Designing a nanobody against TagF

An aspartate flanked by a methionine and a glycine-proline pair marks this site on TagF, a bacterial protein associated with type VI secretion. It sits in a loop, with aromatic side chains nearby. Every structure and binding outcome here is computed, and none has been measured.

Target sequence: MKKFQLQFQPEYLNQSKYGSITAPVFFDWGDRQFPELGWSDFPVDIVEWWLNALSKMILENRDEGELSFMDGPHLIRLYRTSDTNFEFVCINRVPDMASIDLIEETEFVRNVDLGVLCSELLKTAQNIVFSCEKRNYQSKELDLLRESIKHFKNIVIN

Starting nanobody: QVQLVESGGGLVQPGGRLRLSCAASGFTFDEWYMQWYRQSPGTERELVAAISHDGIHTDYGDSVKGRFTISRDNAKTTVYLEMNSLKPEDTATYYCSALRRRTVYWGRGTQVTVSS

In silico complex, binder last:
Amino acid sequence: MKKFQLQFQPEYLNQSKYGSITAPVFFDWGDRQFPELGWSDFPVDIVEWWLNALSKMILENRDEGELSFMDGPHLIRLYRTSDTNFEFVCINRVPDMASIDLIEETEFVRNVDLGVLCSELLKTAQNIVFSCEKRNYQSKELDLLRESIKHFKNIVIN
Amino acid sequence: QVQLVESGGGLVQPGGRLRLSCAASGFTFDEWYMQWYRQSPGTERELVAAISHDGIHTDYGDSVKGRFTISRDNAKTTVYLEMNSLKPEDTATYYCSALRRRTVYWGRGTQVTVSS
Repeated sequence: MKKFQLQFQPEYLNQSKYGSITAPVFFDWGDRQFPELGWSDFPVDIVEWWLNALSKMILENRDEGELSFMDGPHLIRLYRTSDTNFEFVCINRVPDMASIDLIEETEFVRNVDLGVLCSELLKTAQNIVFSCEKRNYQSKELDLLRESIKHFKNIVIN
Repeated sequence: QVQLVESGGGLVQPGGRLRLSCAASGFTFDEWYMQWYRQSPGTERELVAAISHDGIHTDYGDSVKGRFTISRDNAKTTVYLEMNSLKPEDTATYYCSALRRRTVYWGRGTQVTVSS
């Protein structure tokens, strides 16, 4: 059985001269990864967005949501298929032929259990904060992530 | 203000080489995904190459894979396209693009013409 994971590689954690914090962060089904294996992005920012998106879906009983990456044209559209299951539509944004706007092209689709998604997201978010604190990184975005973790825990742990 | 200025285009013989540059300003370049697109008259704009903010992940269109190399110099805020073994089919306007989340910027393009 191939287990869904959200991967974060703190050994590559870095803070740029502009203060942005970067590291590999990607979704992993074993046979496939999205965006790709070792994909480097802005984990403090995007995981904070993902916590808020999922919090909103749960609290407002929404059937749809979005998990966006900051680096590259990658995003996931979530569609609720049952009380406990989501369809992950893994998408690349590409230029529209007639304009400078972007359109969505599906790369592949997977199914993910809500409970597994919540536990992986929370675990990863906490690990990001811990790893940043160990390196004495500070930013407004890290403060926002801490707040979003607190809110998310209140939603999913009771 | 955001600017992407392509240079290095021109007329070259088949089998030749060119190096395109895209000088960027007005944004935090080393946090942005950079791309090269191209378009010939009467065709759709197509991806040529892309490179992640840190330069580690690259992607290439099938027709240029193995012949073109994208790179970036974050200190000079510049992205490059090394084009080798050029073919008449590579004749196009080449556009630099910067992408972050839902925001995209485009350059004005530079012409590459491959002809004997």

Numbering runs sequentially along each chain rather than following an antibody scheme. Initially, the nanobody's CDR1 loop lies against the target's Tyr18 and Phe42, CDR2 meets Ser40 and that aspartate, Asp71, and CDR3 touches Met70, Gly72 and Pro73. Each candidate carries substitutions in the nanobody and is compared with the parent sequence, the best design so far.

1. Does D54N, in CDR2, improve predicted binding, or is it a liability? Result: Neither; it is about neutral. Asparagine keeps the hydrogen bond that aspartate makes to the target's Ser40, which suggests that the charge is dispensable. The parent sequence stays.

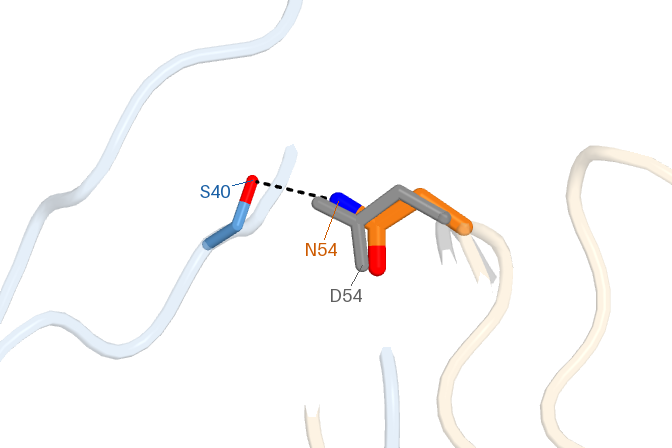
D54N beside the target's Ser40, with the old side chain gray, the new one orange and target residues blue. Dashes in these pictures mark polar contacts in a single prediction; the text goes by what most predictions agree on, which may be fewer bonds.

2. With S52W/R102S, in CDR2 and CDR3, is modelled binding tightened or loosened? Result: Greatly loosened, by the look of it. In the parent, Ser52 only grazes the target's Asp71, while Arg102 forms a salt bridge with the target's Glu66. Tryptophan may be too bulky, and serine cannot make that bridge, but the candidate has no reliable pose in which to check either idea.

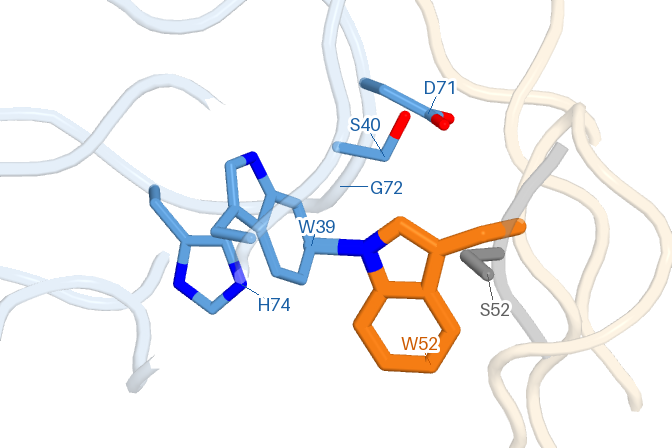
S52W near the target's Trp39, Ser40 and Asp71.

3. A quick check on T28S/D30Y/R100F, in CDR1 and CDR3: predicted gain, loss, or wash? Result: Loss. Ser28 gives up threonine's contact with the target's Tyr18, although Tyr30 and Phe100 still rest against the target's Tyr18 and Met70, respectively. The binder's Glu31 also loses its hydrogen bonds to the target's Ser16 and Ser20, so a loosened CDR1 may contribute.

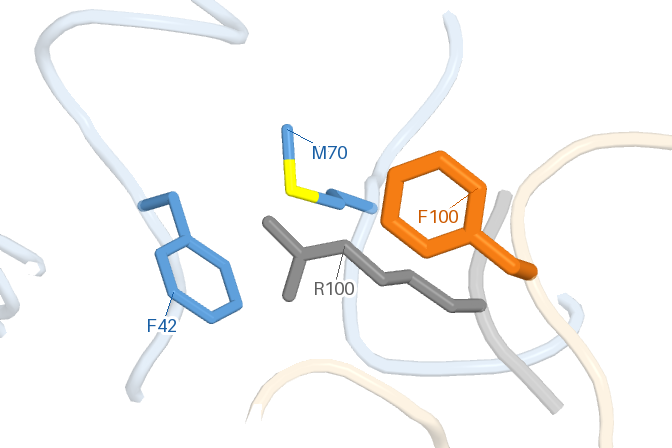
R100F with the target's Phe42 and Met70.

4. Can R100S alone be regarded as beneficial for predicted engagement of the target? Result: No, it is strongly detrimental. Arginine lies against the target's Met70, whereas serine hardly reaches it. Arginine's long hydrocarbon stem probably supplies packing that a short polar side chain cannot.

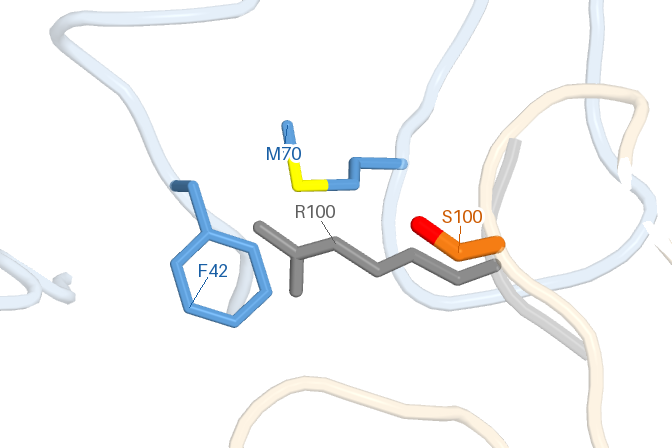
R100S with the target's Phe42 and Met70.

5. Is H53F/D54N/L99W, in CDR2 and CDR3, expected to improve binding or be a liability? Result: It improves binding and becomes the parent sequence. Phe53 keeps histidine's packing against the target's Thr22, Ser40, Phe42 and Asp71, giving up the side-chain hydrogen bond to Asp71 but keeping the backbone one. Trp99 covers the target's Gly72 and Pro73 as leucine does, but also reaches Arg93 and Leu102 and hydrogen-bonds to the Gly72 backbone. Since D54N alone is neutral, the new rings are the likelier cause, though their shares are unknown.

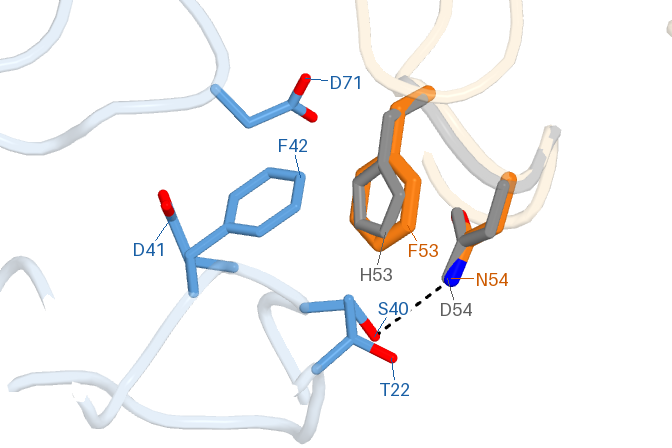
H53F/D54N among the target's Thr22, Ser40, Phe42 and Asp71.

6. With S52N/F53H/W99L, is predicted binding tightened or loosened? Result: Loosened, it seems. Asn52 and His53 each gain a hydrogen bond to the target's Asp71, but Leu99 loses tryptophan's hydrogen bond and wider reach, and some CDR1 contacts fade. Extra polar contacts apparently fail to make up for these losses.

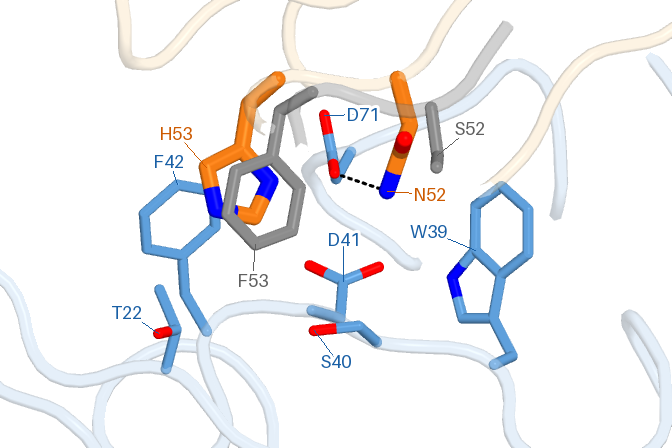
S52N/F53H near the target's Trp39, Phe42 and Asp71.

7. What does the prediction make of T28S/N54G/R101K, one substitution in each CDR: gain, loss, or wash? Result: A large loss. In the parent, Thr28 touches the target's Tyr18 and Asn54 bonds to its Ser40, while Arg101 lies on its Trp49 and pairs backbone to backbone with Met70. Lysine keeps the charge but lacks arginine's flat end, which suits aromatic rings. With no dependable pose, the cause remains open.

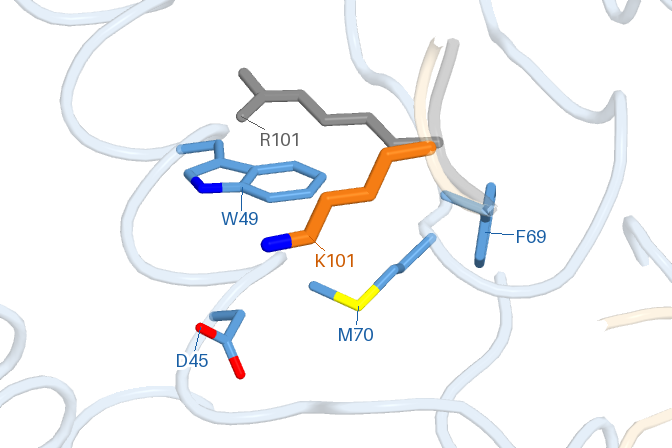
R101K, laid onto the parent's pose, near the target's Trp49 and Met70.

8. Can E31R/W99F/R102S, in CDR1 and CDR3, be considered beneficial in the model? Result: No, it is highly detrimental. Arg31 keeps glutamate's hydrogen bond to the target's Ser20 but loses Ser16 and Tyr18. Phe99 packs broadly, yet has no ring NH to offer the target's Gly72, and Ser102 forfeits the salt bridge to the target's Glu66. Any of these could contribute.

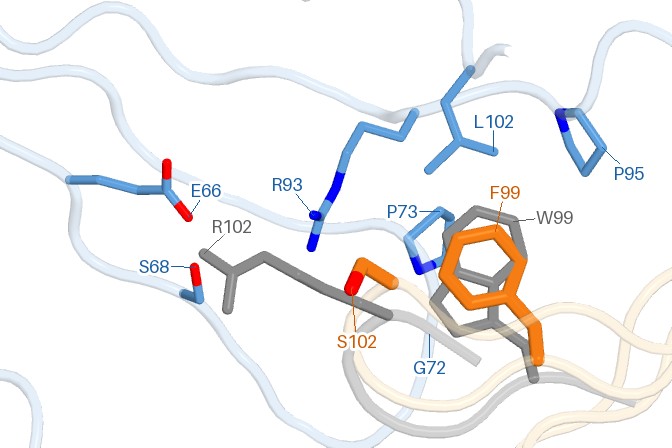
W99F/R102S near the target's Glu66, Gly72, Pro73 and Arg93.

9. Does F53N/R100S/R101Q improve computed binding, or is it a liability? Result: It is a severe liability, and no credible pose emerges. Smaller polar groups replace side chains that rest on the target's Phe42, Met70 and Trp49. R100S is already damaging alone, so this says little about the other two.

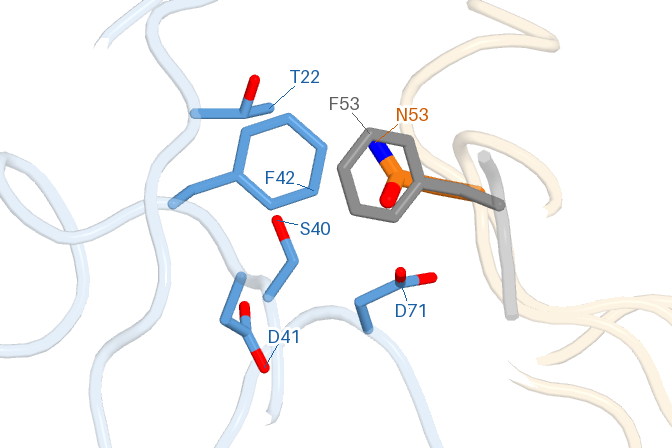
F53N with the target's Thr22, Ser40, Phe42 and Asp71.

10. With R102D, in CDR3, is modelled binding tightened or loosened? Result: Tightened, by the look of it. Arginine pairs with the target's Glu66 but also sits near the target's positive Arg93. Aspartate gives up Glu66 and forms a salt bridge with Arg93, plausibly turning repulsion into attraction. This becomes the parent sequence.

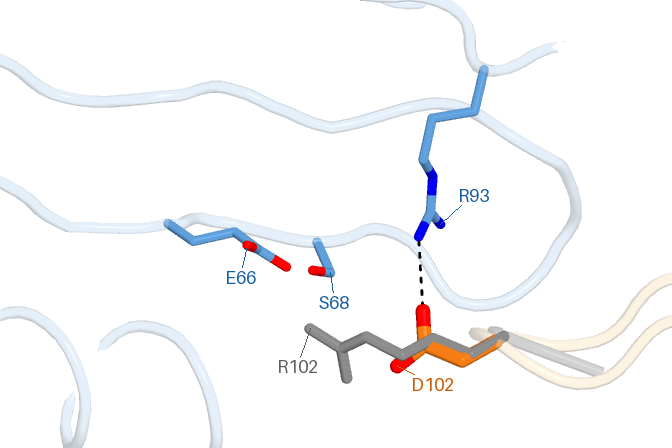
R102D with the target's Glu66, Ser68 and Arg93.

11. Next, E31T/R101N, in CDR1 and CDR3: predicted gain, loss, or wash? Result: A heavy loss. Thr31 still touches the target's Phe42 but loses Tyr18 and the hydrogen bonds to Ser16 and Ser20. Asn101 retains arginine's partners, including the target's Trp49. The visible damage is in CDR1, although a smaller side chain may also cover Trp49 less well.

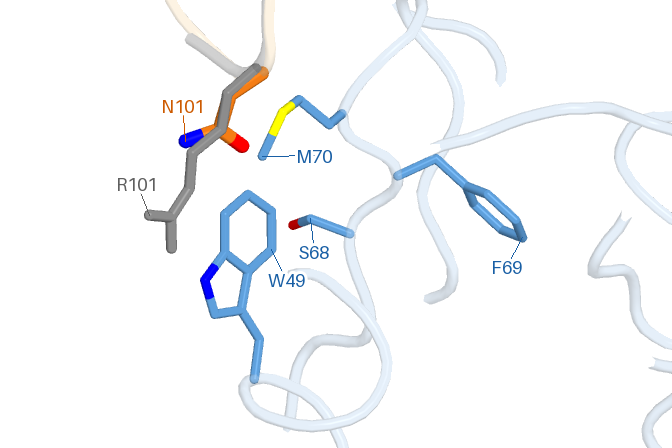
R101N near the target's Trp49, Phe69 and Met70.

12. Can E31D/V104L, in CDR1 and CDR3, be regarded as beneficial for predicted engagement? Result: Yes, it is beneficial, and both substitutions join the parent sequence. The shorter Asp31 lets go of the target's Ser16 and Tyr18 but holds Ser20 and Phe42. Leu104 reaches the target's Pro95, where valine makes no lasting contact. That nonpolar contact is a plausible explanation, but neither substitution is tested alone.

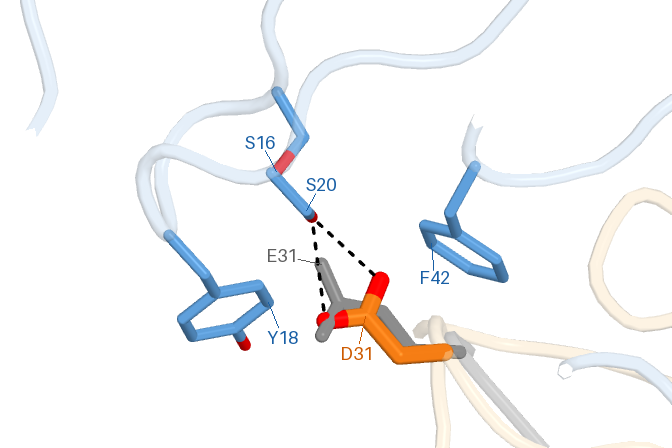
E31D with the target's Ser16, Tyr18, Ser20 and Phe42.

13. Is D31H/W99M/R101W predicted to improve binding, or is it a liability? Result: It is a major liability. His31 keeps the bond to the target's Ser20, and Trp101 touches the target's Trp49 and Met70. However, Met99 loses the hydrogen bond to the target's Gly72 and the contact with Arg93, and the binder's Asp102 loses its salt bridge. A weakened hold around Arg93 may be responsible.

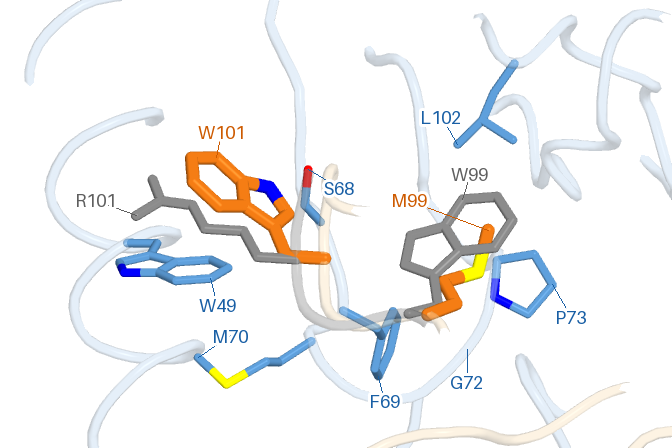
W99M/R101W near the target's Trp49, Met70, Gly72 and Pro73.

14. With D31E/W32Y/W99L, in CDR1 and CDR3, is computed binding tightened or loosened? Result: Loosened, apparently. Glu31 matches aspartate's contacts, and Tyr32, like tryptophan, only brushes the target's Asp71. Leu99 again loses the target's Arg93 and Leu102 and the Gly72 hydrogen bond, making it the likeliest cause. New contacts from the binder's Leu104 and Trp106 do not appear to compensate.

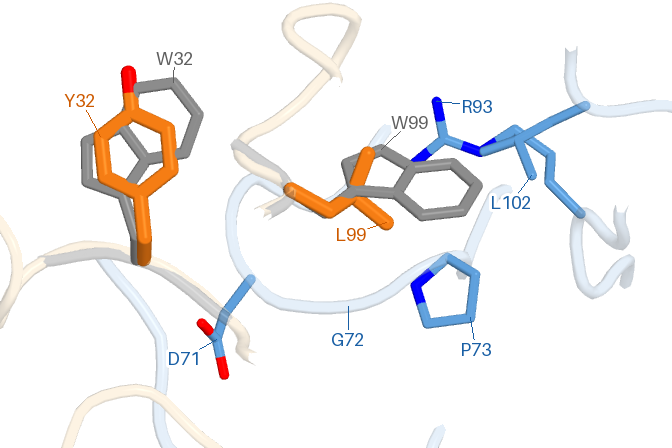
W32Y/W99L near the target's Asp71, Gly72, Arg93 and Leu102.

15. How about T28V/R100I, in CDR1 and CDR3: predicted gain, loss, or wash? Result: A large loss. Val28 preserves the contact with the target's Tyr18. Arg100 in this parent lies against the target's Phe42 and Met70, but isoleucine holds neither. The neighboring Arg101 also loses the target's Trp49 and its backbone pairing with Met70, suggesting that position 100 helps seat the loop.

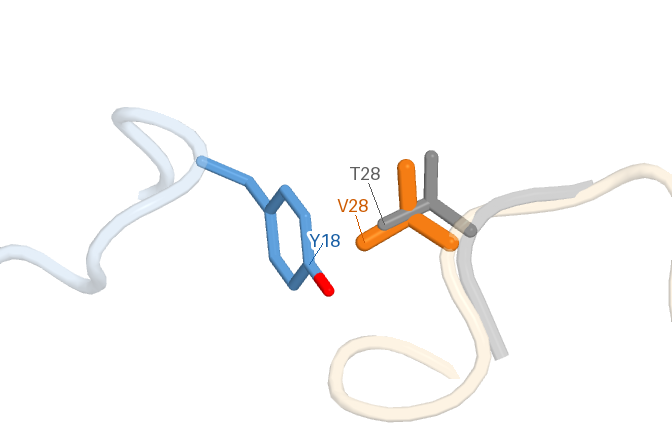
T28V beside the target's Tyr18.

The best design is candidate 12, which carries E31D/H53F/D54N/L99W/R102D/V104L. It is predicted to bind far better than the starting nanobody, and its interface is modelled with confidence.

Final nanobody: QVQLVESGGGLVQPGGRLRLSCAASGFTFDDWYMQWYRQSPGTERELVAAISFNGIHTDYGDSVKGRFTISRDNAKTTVYLEMNSLKPEDTATYYCSAWRRDTLYWGRGTQVTVSS

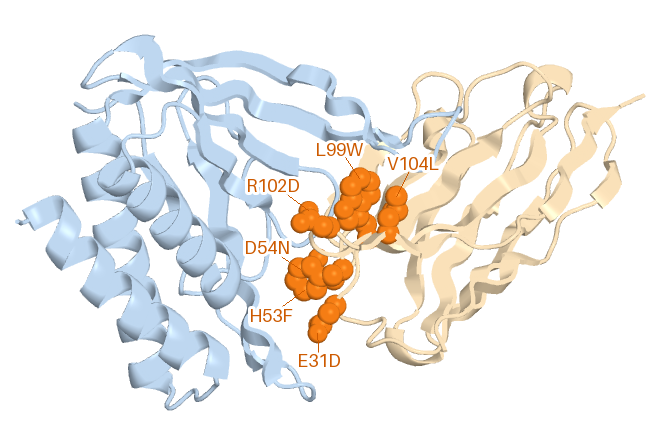
The final complex, with the target pale blue, the binder pale orange and side chains that differ from the start as orange spheres.

What does TagF want from a binder? The predictions favor a close fit around its Met70 to Pro73 loop. The binder's Tyr33 and Phe53 place aromatic rings there and make backbone hydrogen bonds to the target's Asp71. Tryptophan at 99 offers both a broad surface and a hydrogen-bond donor for the target's Gly72. Arginines at 100 and 101 cover the target's Phe42, Met70 and Trp49, and aspartate at 102 complements its Arg93. At the edges, the best design has aspartate at 31 for the target's Ser20 and leucine at 104 for its Pro95.

The predictions argue against shortening Arg100 or placing a positive charge beside the target's Arg93. Every candidate that replaces Trp99 or Arg101 also fares worse, though always with other substitutions present, so keeping those residues is a more tentative recommendation.